User: The target is a DUF2147 domain-containing protein from Sphingomonadaceae.

Target sequence: MRRLAALALLLAATPAAAQGPVAPPDPVFGTWANPKHSIEVRTALCGADLCGAIVAASPQAEQDARDAGIDRLIGIELLRDYRKTGDARWSGTVFVPDMGRSFTSRIVQVSPNLLRISGCILGGLICKSQDWTRV

Starting nanobody, numbered sequentially: QVQLVESGGGLVQPGGSLRLSCAASGFDLRFSYMNWYRQVPGQGLEWVTSITLSGSTKYADSVKGRFTVSRDNPKSTVSLQMNSLKPEDTGVYYCMAQDILLSDEYHWGQGTQVTVSS

Predicted structure:
């Protein structure tokens, strides 16, 4: 009797009515340029978290990266594992390629086209922020 | 053409193990967030695990400690090792890619059936 249920031979091979991923439409996802417009980061879903990687860089930014020992900026994950902490607010880690180090970071979406990204040191005592604009 | 093809599913008894594989083509895994989802009977799609561009891994609470995701970028494959399987893990497992250089679309495989039953 136990073995009969194990076959699960309902074989209801329904063609998957492929439901897209369970990614809520959130305005934080998109492509964002830093204040100098030298780098563009694309935000992406990583599990339930927010991540982001460089998808475009100016010739000057690439040269500065090479001078710091970085061969290629495109594909570097700058924004790592941000968890939503409130409406339009996220906390996670920003990676700084020329230092080879990560820092505690916060993201606030100030408006549909503006992200405020902050990096902090000393346990959050010293923070700098940049306003990134939607591309 | 982007394609994802899952394999390695099957029938296993509770406590058993399976290793799923996702073969990717038409894009470069170095620029992709890779995910596993599952369709459990009577429920919608459930996120299972992700692996980021930097190699960080994330797991749903229901599979932590039992499942391990990995990727092999040169071979264009993502794997899901599933240990200590439970009947609740029964479902169709899908690989999903989110490539940062391509469009905003998510790319899905066809799925592979995993059945955990005595």
């Amino acid at each position: 009797m136990r073995r009969l249920a194990a076959l699960a031979l309902l074989l209801a091979a329904t063609p998957a009515a492929a439901q897209g991923p369970v990614a809520p439409p959130d305005p934080v996802f998109g492509t964002w340029a830093n204040p100098k417009h030298s780098i563009e980061v694309r935000t992406a879903l990583c599990g339930a978290d927010l991540c982001g990687a460089i998808v475009a860089a100016s010739p000057q930014a690439e040269q500065d990266a090479r001078d710091a020992g970085i061969d290629r900026l495109i594909g570097i994950e700058l924004l790592r594992d941000y968890r939503k902490t409130g409406d339009a607010r996220w906390s996670g880690t920003v990676f700084v390629p020329d230092m080879g180090r990560s820092f505690t970071s916060r993201i606030v979406q100030v408006s549909p086209n503006l992200l405020r990204i902050s990096g902090c040191i000393l346990g959050g005592l010293i923070c700098k922020s940049q306003d990134w604009t939607r591309v | 053409q982007v394609q994802l093809v899952e394999s390695g599913g099957g029938l296993v008894q509770p406590g058993g193990s399976l290793r799923l594989s996702c073969a990717a083509s038409g894009f470069d895994l170095r620029f992709s967030y890779m995910n596993w989802y599952r369709q459990v009977p009577g429920q919608g799609l459930e996120w299972v695990t992700s692996i980021t561009l930097s190699g960080s891994t994330k797991y749903a609470d229901s599979v932590k400690g039992r499942f391990t995701v990995s990727r092999d970028n040169p071979k264009s494959t993502v794997s899901l090792q599933m240990n200590s399987l439970k009947p609740e893990d029964t479902g169709v497992y899908y690989c999903m890619a989110q490539d940062i250089l391509l469009s905003d679309e998510y790319h899905w495989g066809q799925g592979t059936q995993v059945t955990v039953s005595s």

Expert: All structures and binding effects here are computed, reflecting how a model judges the interface rather than any measurement.

User: What do F31Y, T52S and S103M do to the nanobody?

Expert: Predicted binding stays about level. Tyr31 keeps phenylalanine's contacts with target Ile74 and Gly75 and hydrogen-bonds to target Arg72, but Met103 loses serine's backbone bond to target Arg42. Position 52 stays peripheral, and the pose shifts. The starting design remains the running best.

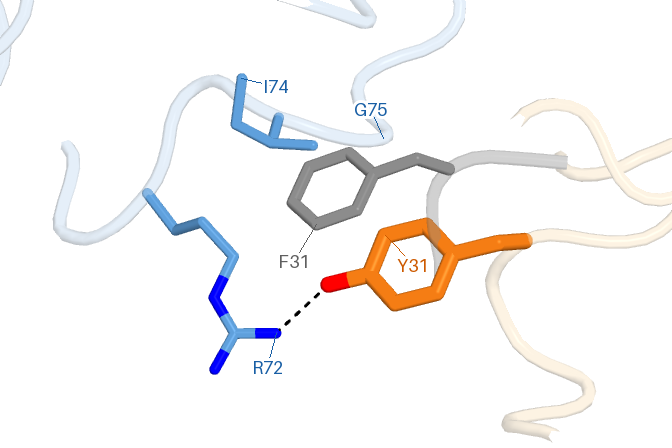
F31Y beside target Arg72, Ile74 and Gly75, with the old side chain gray, the new one orange and target residues blue. Throughout, dashed lines are the polar contacts of just the one model drawn; the text counts only contacts that most of the models share.

User: What about L102Y, in CDR3?

Expert: No real change is predicted, so it is not kept. The binder moves, and Tyr102 loses leucine's backbone hydrogen bond to target Arg42, which suggests that bond is dispensable.

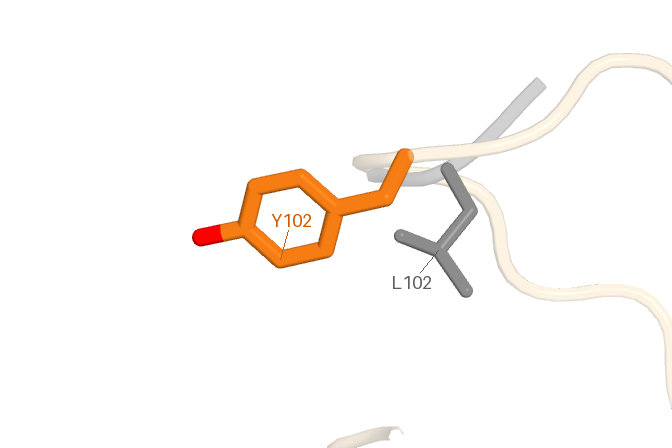
L102Y, with no target residue near enough to draw.

User: And L102I with D104R?

Expert: This mutant is expected to bind much like the running best, which stands. Ile102 only grazes target Arg42, and Arg104 gives up aspartate's salt bridge to it. That charge pair appears to contribute little.

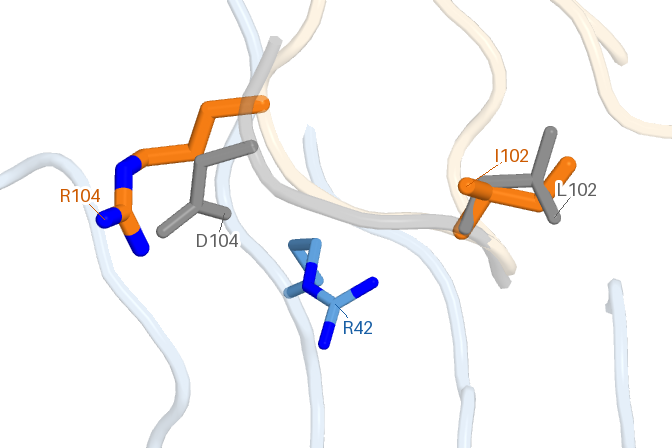
D104R and L102I near target Arg42.

User: How do S50D and D104T fare?

Expert: They bring a predicted gain and give a new running best. In CDR2, Asp50 keeps serine's hydrogen bond to the backbone of target Gly47 and also rests against that residue and Cys46. Thr104 drops the salt bridge to target Arg42, while binder Lys58 trades some packing for a bond to the target's Cys46 backbone. A closer CDR2 fit may be responsible, though neither substitution is isolated.

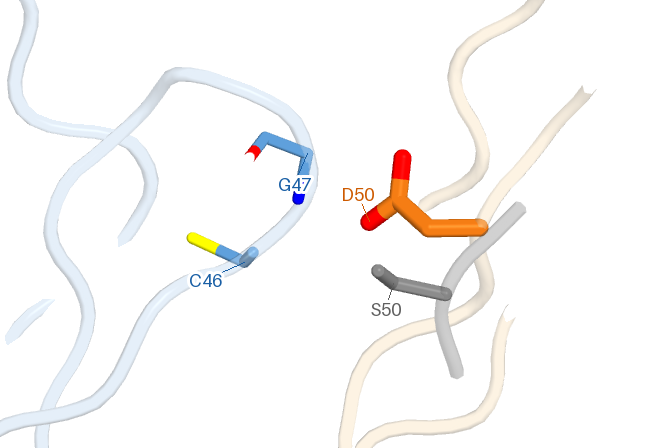
S50D beside target Cys46 and Gly47.

User: What happens with N35G, S54T and K58Q?

Expert: A large loss is predicted, and the binder can no longer be placed reliably. In the running best, Asn35 only brushes target Gly47, but Ser54 hydrogen-bonds to target Glu77, and Lys58 bonds to the target's Cys46 backbone and pairs with Asp81. Glutamine lacks that charge and threonine adds a branch, so either could matter.

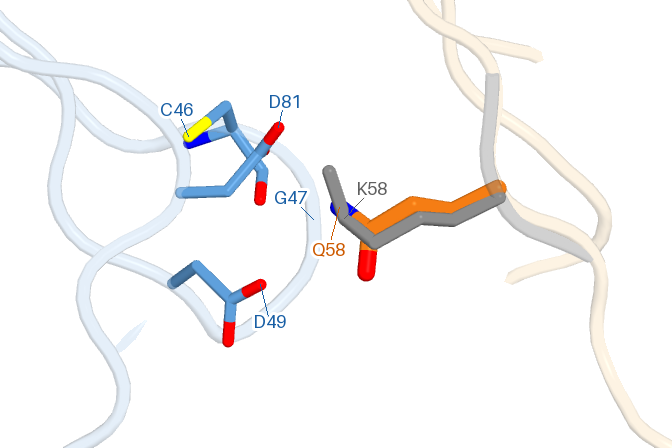
K58Q overlaid on the earlier pose, with target Cys46, Gly47, Asp49 and Asp81.

User: What about D50S with Y106L?

Expert: The pair is expected to hurt, so Asp50 stays. Ser50 keeps the bond to target Gly47 but loses aspartate's packing, and position 106 moves from target Val22 to Ala23. Binder Leu53, Ser54 and Ser56 also lose interactions with target Glu77 or Asp81, suggesting a looser CDR2.

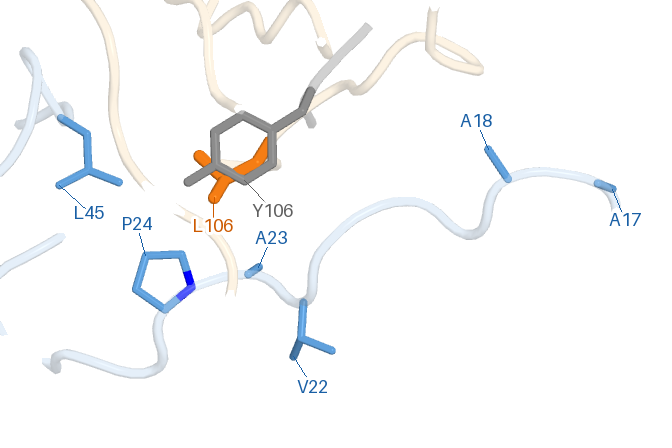
Y106L near target Val22, Ala23 and Pro24.

User: And Q98L alone?

Expert: It is predicted to be neutral and is not carried forward. Gln98 lies against target Ala44 and hydrogen-bonds to the Leu45 backbone. Leucine's side chain cannot make that bond and only skims both residues, while binder Tyr94 picks up target Pro15.

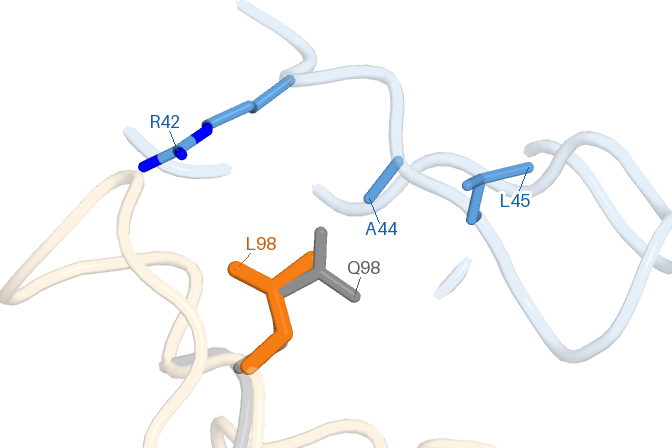
Q98L beside target Arg42, Ala44 and Leu45.

User: What do D28E, S32A and S103G do?

Expert: Together they are expected to help, and this mutant becomes the running best. The contacts do not explain why. Positions 28 and 32 in CDR1 have no lasting target contact before or after, position 103 still just grazes target Arg42, and binder Asp50 loses its bond to target Gly47.

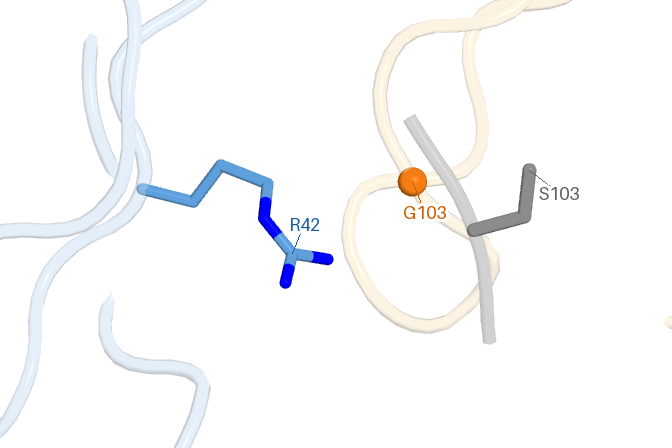
S103G near target Arg42.

User: How about Y33W, D50S and G103D?

Expert: The result is a predicted loss. Tyr33, in CDR1, sits against target Ala44, Cys46, Cys51 and Glu77, hydrogen-bonding to Glu77 and the Gly52 backbone. Tryptophan keeps the Glu77 bond but loses the Gly52 bond and the Cys46 contact as the pose shifts. Positions 50 and 103 touch only lightly either way. The larger ring may fit less well, though it is not tested alone.

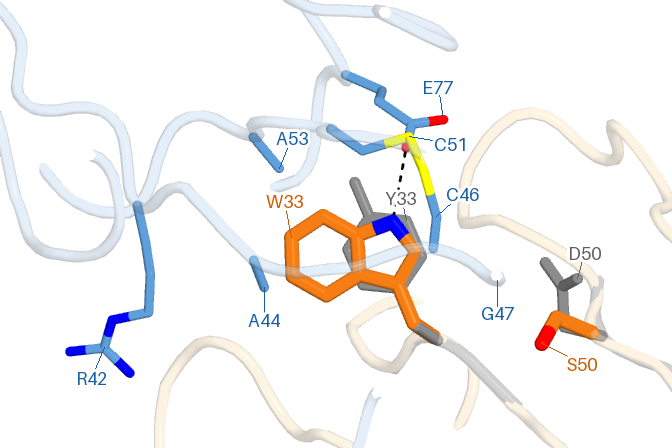
Y33W and D50S among target Ala44, Cys46, Gly47, Cys51, Ala53 and Glu77.

User: What does K58R do?

Expert: It is expected to hurt, so lysine stays. Arginine keeps lysine's bond to the target's Cys46 backbone and its salt bridge to Asp81, then adds packing and a bridge to target Asp49. The contacts do not account for the loss, and they show that a richer network need not be favored.

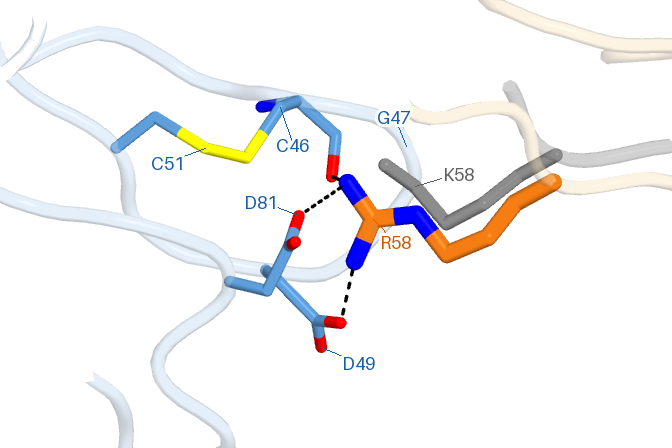
K58R with target Cys46, Asp49 and Asp81.

User: And F31I, D50L and I100Q?

Expert: Little difference is predicted, and the running best holds. Ile31 loses phenylalanine's contact with target Ile74, and Gln100 loses isoleucine's contacts with target Ala53 and Val55 while keeping the backbone bond to Arg42. In the shifted pose, Leu50 settles against target Cys46 and binder Arg30 bonds to the target's Ile74 backbone, perhaps compensating.

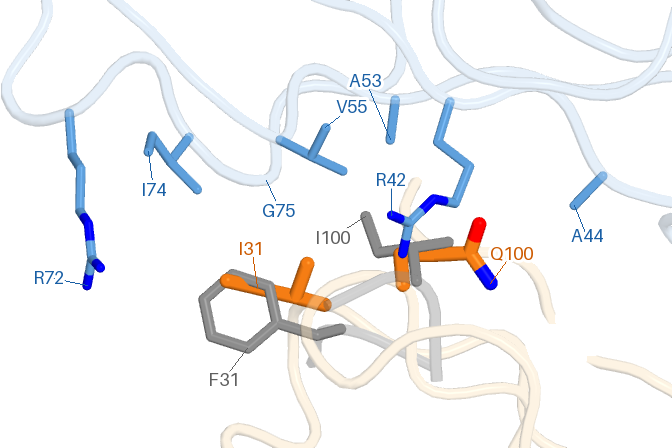
I100Q and F31I near target Arg42, Ala53, Val55, Ile74 and Gly75.

User: What about Y33L?

Expert: This single substitution gives a large predicted loss, leaving no dependable binding mode. Leucine is hydrophobic but has neither the flat ring that covers target Ala44, Cys46 and Cys51 nor a hydroxyl for hydrogen bonding. Tyr33 therefore looks like an anchor.

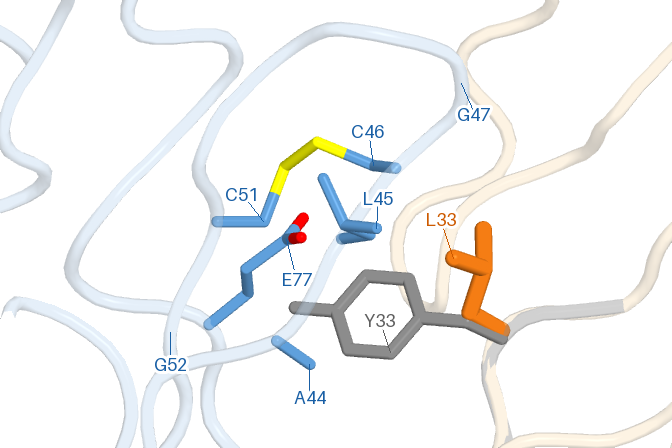
Y33L overlaid on the earlier pose, with target Ala44, Cys46, Cys51, Gly52 and Glu77.

User: How do Y33R and L53S fare?

Expert: They are expected to hurt badly, and the binder's placement becomes uncertain. Arginine might pair with target Glu77, but a flexible, charged chain is probably a poor match for the nonpolar patch under tyrosine. Ser53 also removes the leucine that leans on that glutamate.

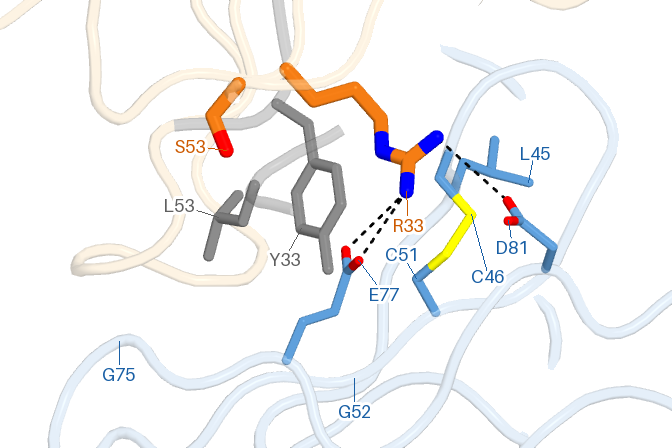
Y33R and L53S near target Cys46, Cys51, Gly52 and Glu77.

User: And L101A?

Expert: That is a predicted gain and the new running best. Leu101 touches target Val55, whereas Ala101 gives this up and makes a backbone hydrogen bond to target Arg42. The pose shifts, with binder Arg30 bonding to the target's Ile74 backbone, Asp50 regaining its bond to target Gly47, and Lys58 forming a salt bridge with target Asp49. The smaller side chain may let the whole binder seat better.

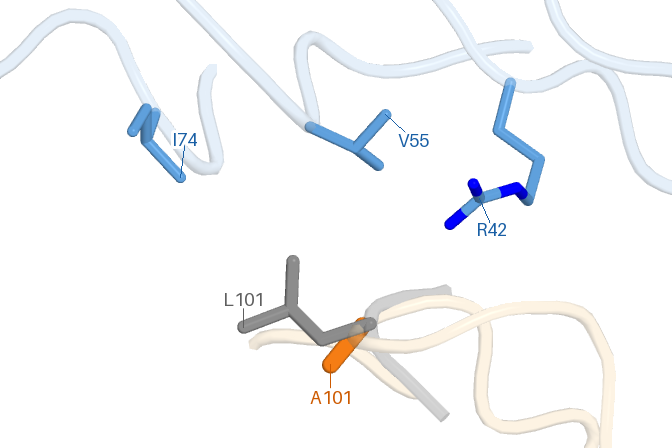
L101A near target Arg42, Val55 and Ile74.

User: What happens with S54Q and Q98L?

Expert: A large loss is predicted, with no reliable arrangement of the complex. Ser54 holds target Glu77 through both backbone and side chain, and Gln98 bonds to the target's Leu45 backbone. Since Q98L was tolerated in an earlier design, suspicion falls on Gln54, which may be too long for serine's close fit.

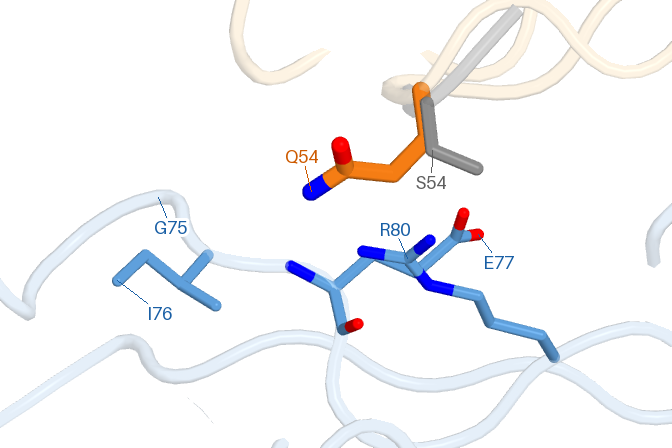
S54Q overlaid on the earlier pose, with target Gly75, Ile76, Glu77 and Arg80.

User: What about F31S, Y33H and S56H?

Expert: These are expected to hurt severely, and no trustworthy pose emerges. They replace Phe31 against target Ile74 and Gly75, Tyr33 on its patch, and Ser56, which hydrogen-bonds to target Asp81. Histidine's shorter reach at position 33 is a plausible cause, but the effects cannot be separated.

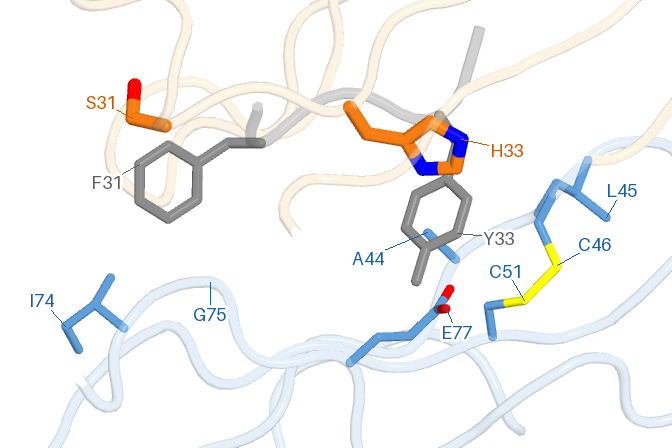
Y33H and F31S near target Ala44, Cys46, Cys51, Ile74, Gly75 and Glu77.

User: And Y33I with L53F?

Expert: The predicted loss is large, and the docking is unresolved. Isoleucine's side chain cannot supply tyrosine's hydrogen bonds to target Gly52 and Glu77, and Phe53 adds bulk where leucine meets that glutamate. Losing tyrosine could be enough, judging by Y33L.

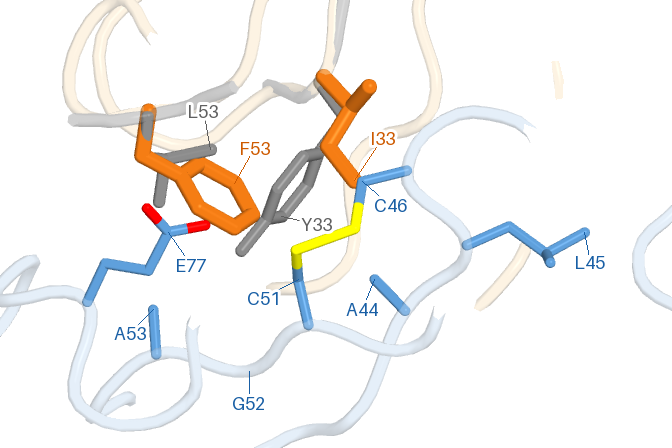
Y33I and L53F overlaid on the earlier pose, with target Ala44, Cys46, Cys51, Gly52 and Glu77.

User: How about Y33H with T104I?

Expert: This mutant is expected to hurt greatly, with no dependable pose. Thr104 has only a glancing contact with target Arg42, and its position has tolerated other changes. Histidine is the likelier cause, apparently unable to match tyrosine's reach from the target's cysteines to Glu77.

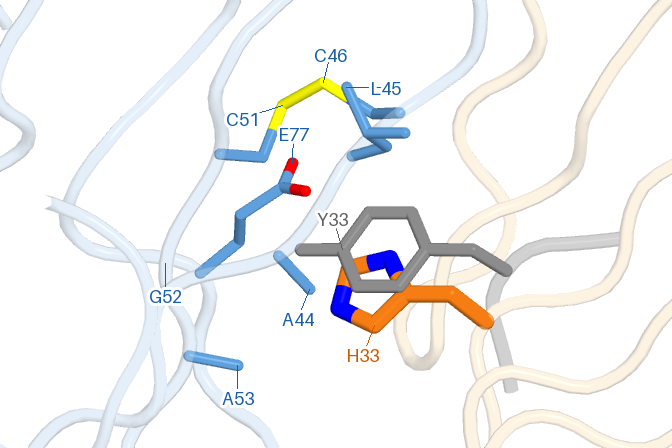
Y33H among target Ala44, Cys46, Cys51, Gly52 and Glu77.

User: Which design is best overall, and what does this target want?

Expert: The best carries D28E, S32A, S50D, L101A, S103G and D104T, a large predicted gain over the start with a confidently modelled interface.

Its sequence is: QVQLVESGGGLVQPGGSLRLSCAASGFELRFAYMNWYRQVPGQGLEWVTDITLSGSTKYADSVKGRFTVSRDNPKSTVSLQMNSLKPEDTGVYYCMAQDIALGTEYHWGQGTQVTVSS

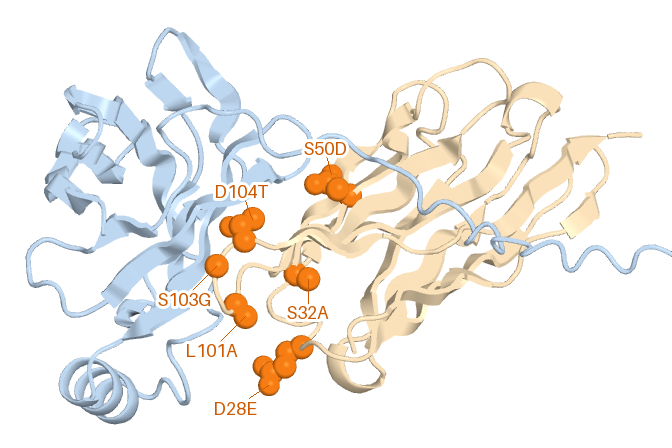
The final complex, with the target pale blue, the binder pale orange and side chains that differ from the start as orange spheres.

Above all, the predictions favor binder Tyr33, whose ring and hydroxyl suit the target's Ala44, Cys46 and Cys51 patch and neighboring Glu77. In CDR2, they favor serine at 54 against target Glu77 and lysine at 58 toward target Asp49 and Asp81. Asp50 beside target Gly47 is also favored, on less direct evidence.

Near target Arg42, the predictions favor a small alanine at binder position 101 and backbone hydrogen bonds from 100 and 101, while 102 to 104 look tolerant and need no salt bridge. They argue against replacing Tyr33, putting arginine at 58 and, more tentatively, enlarging Ser54.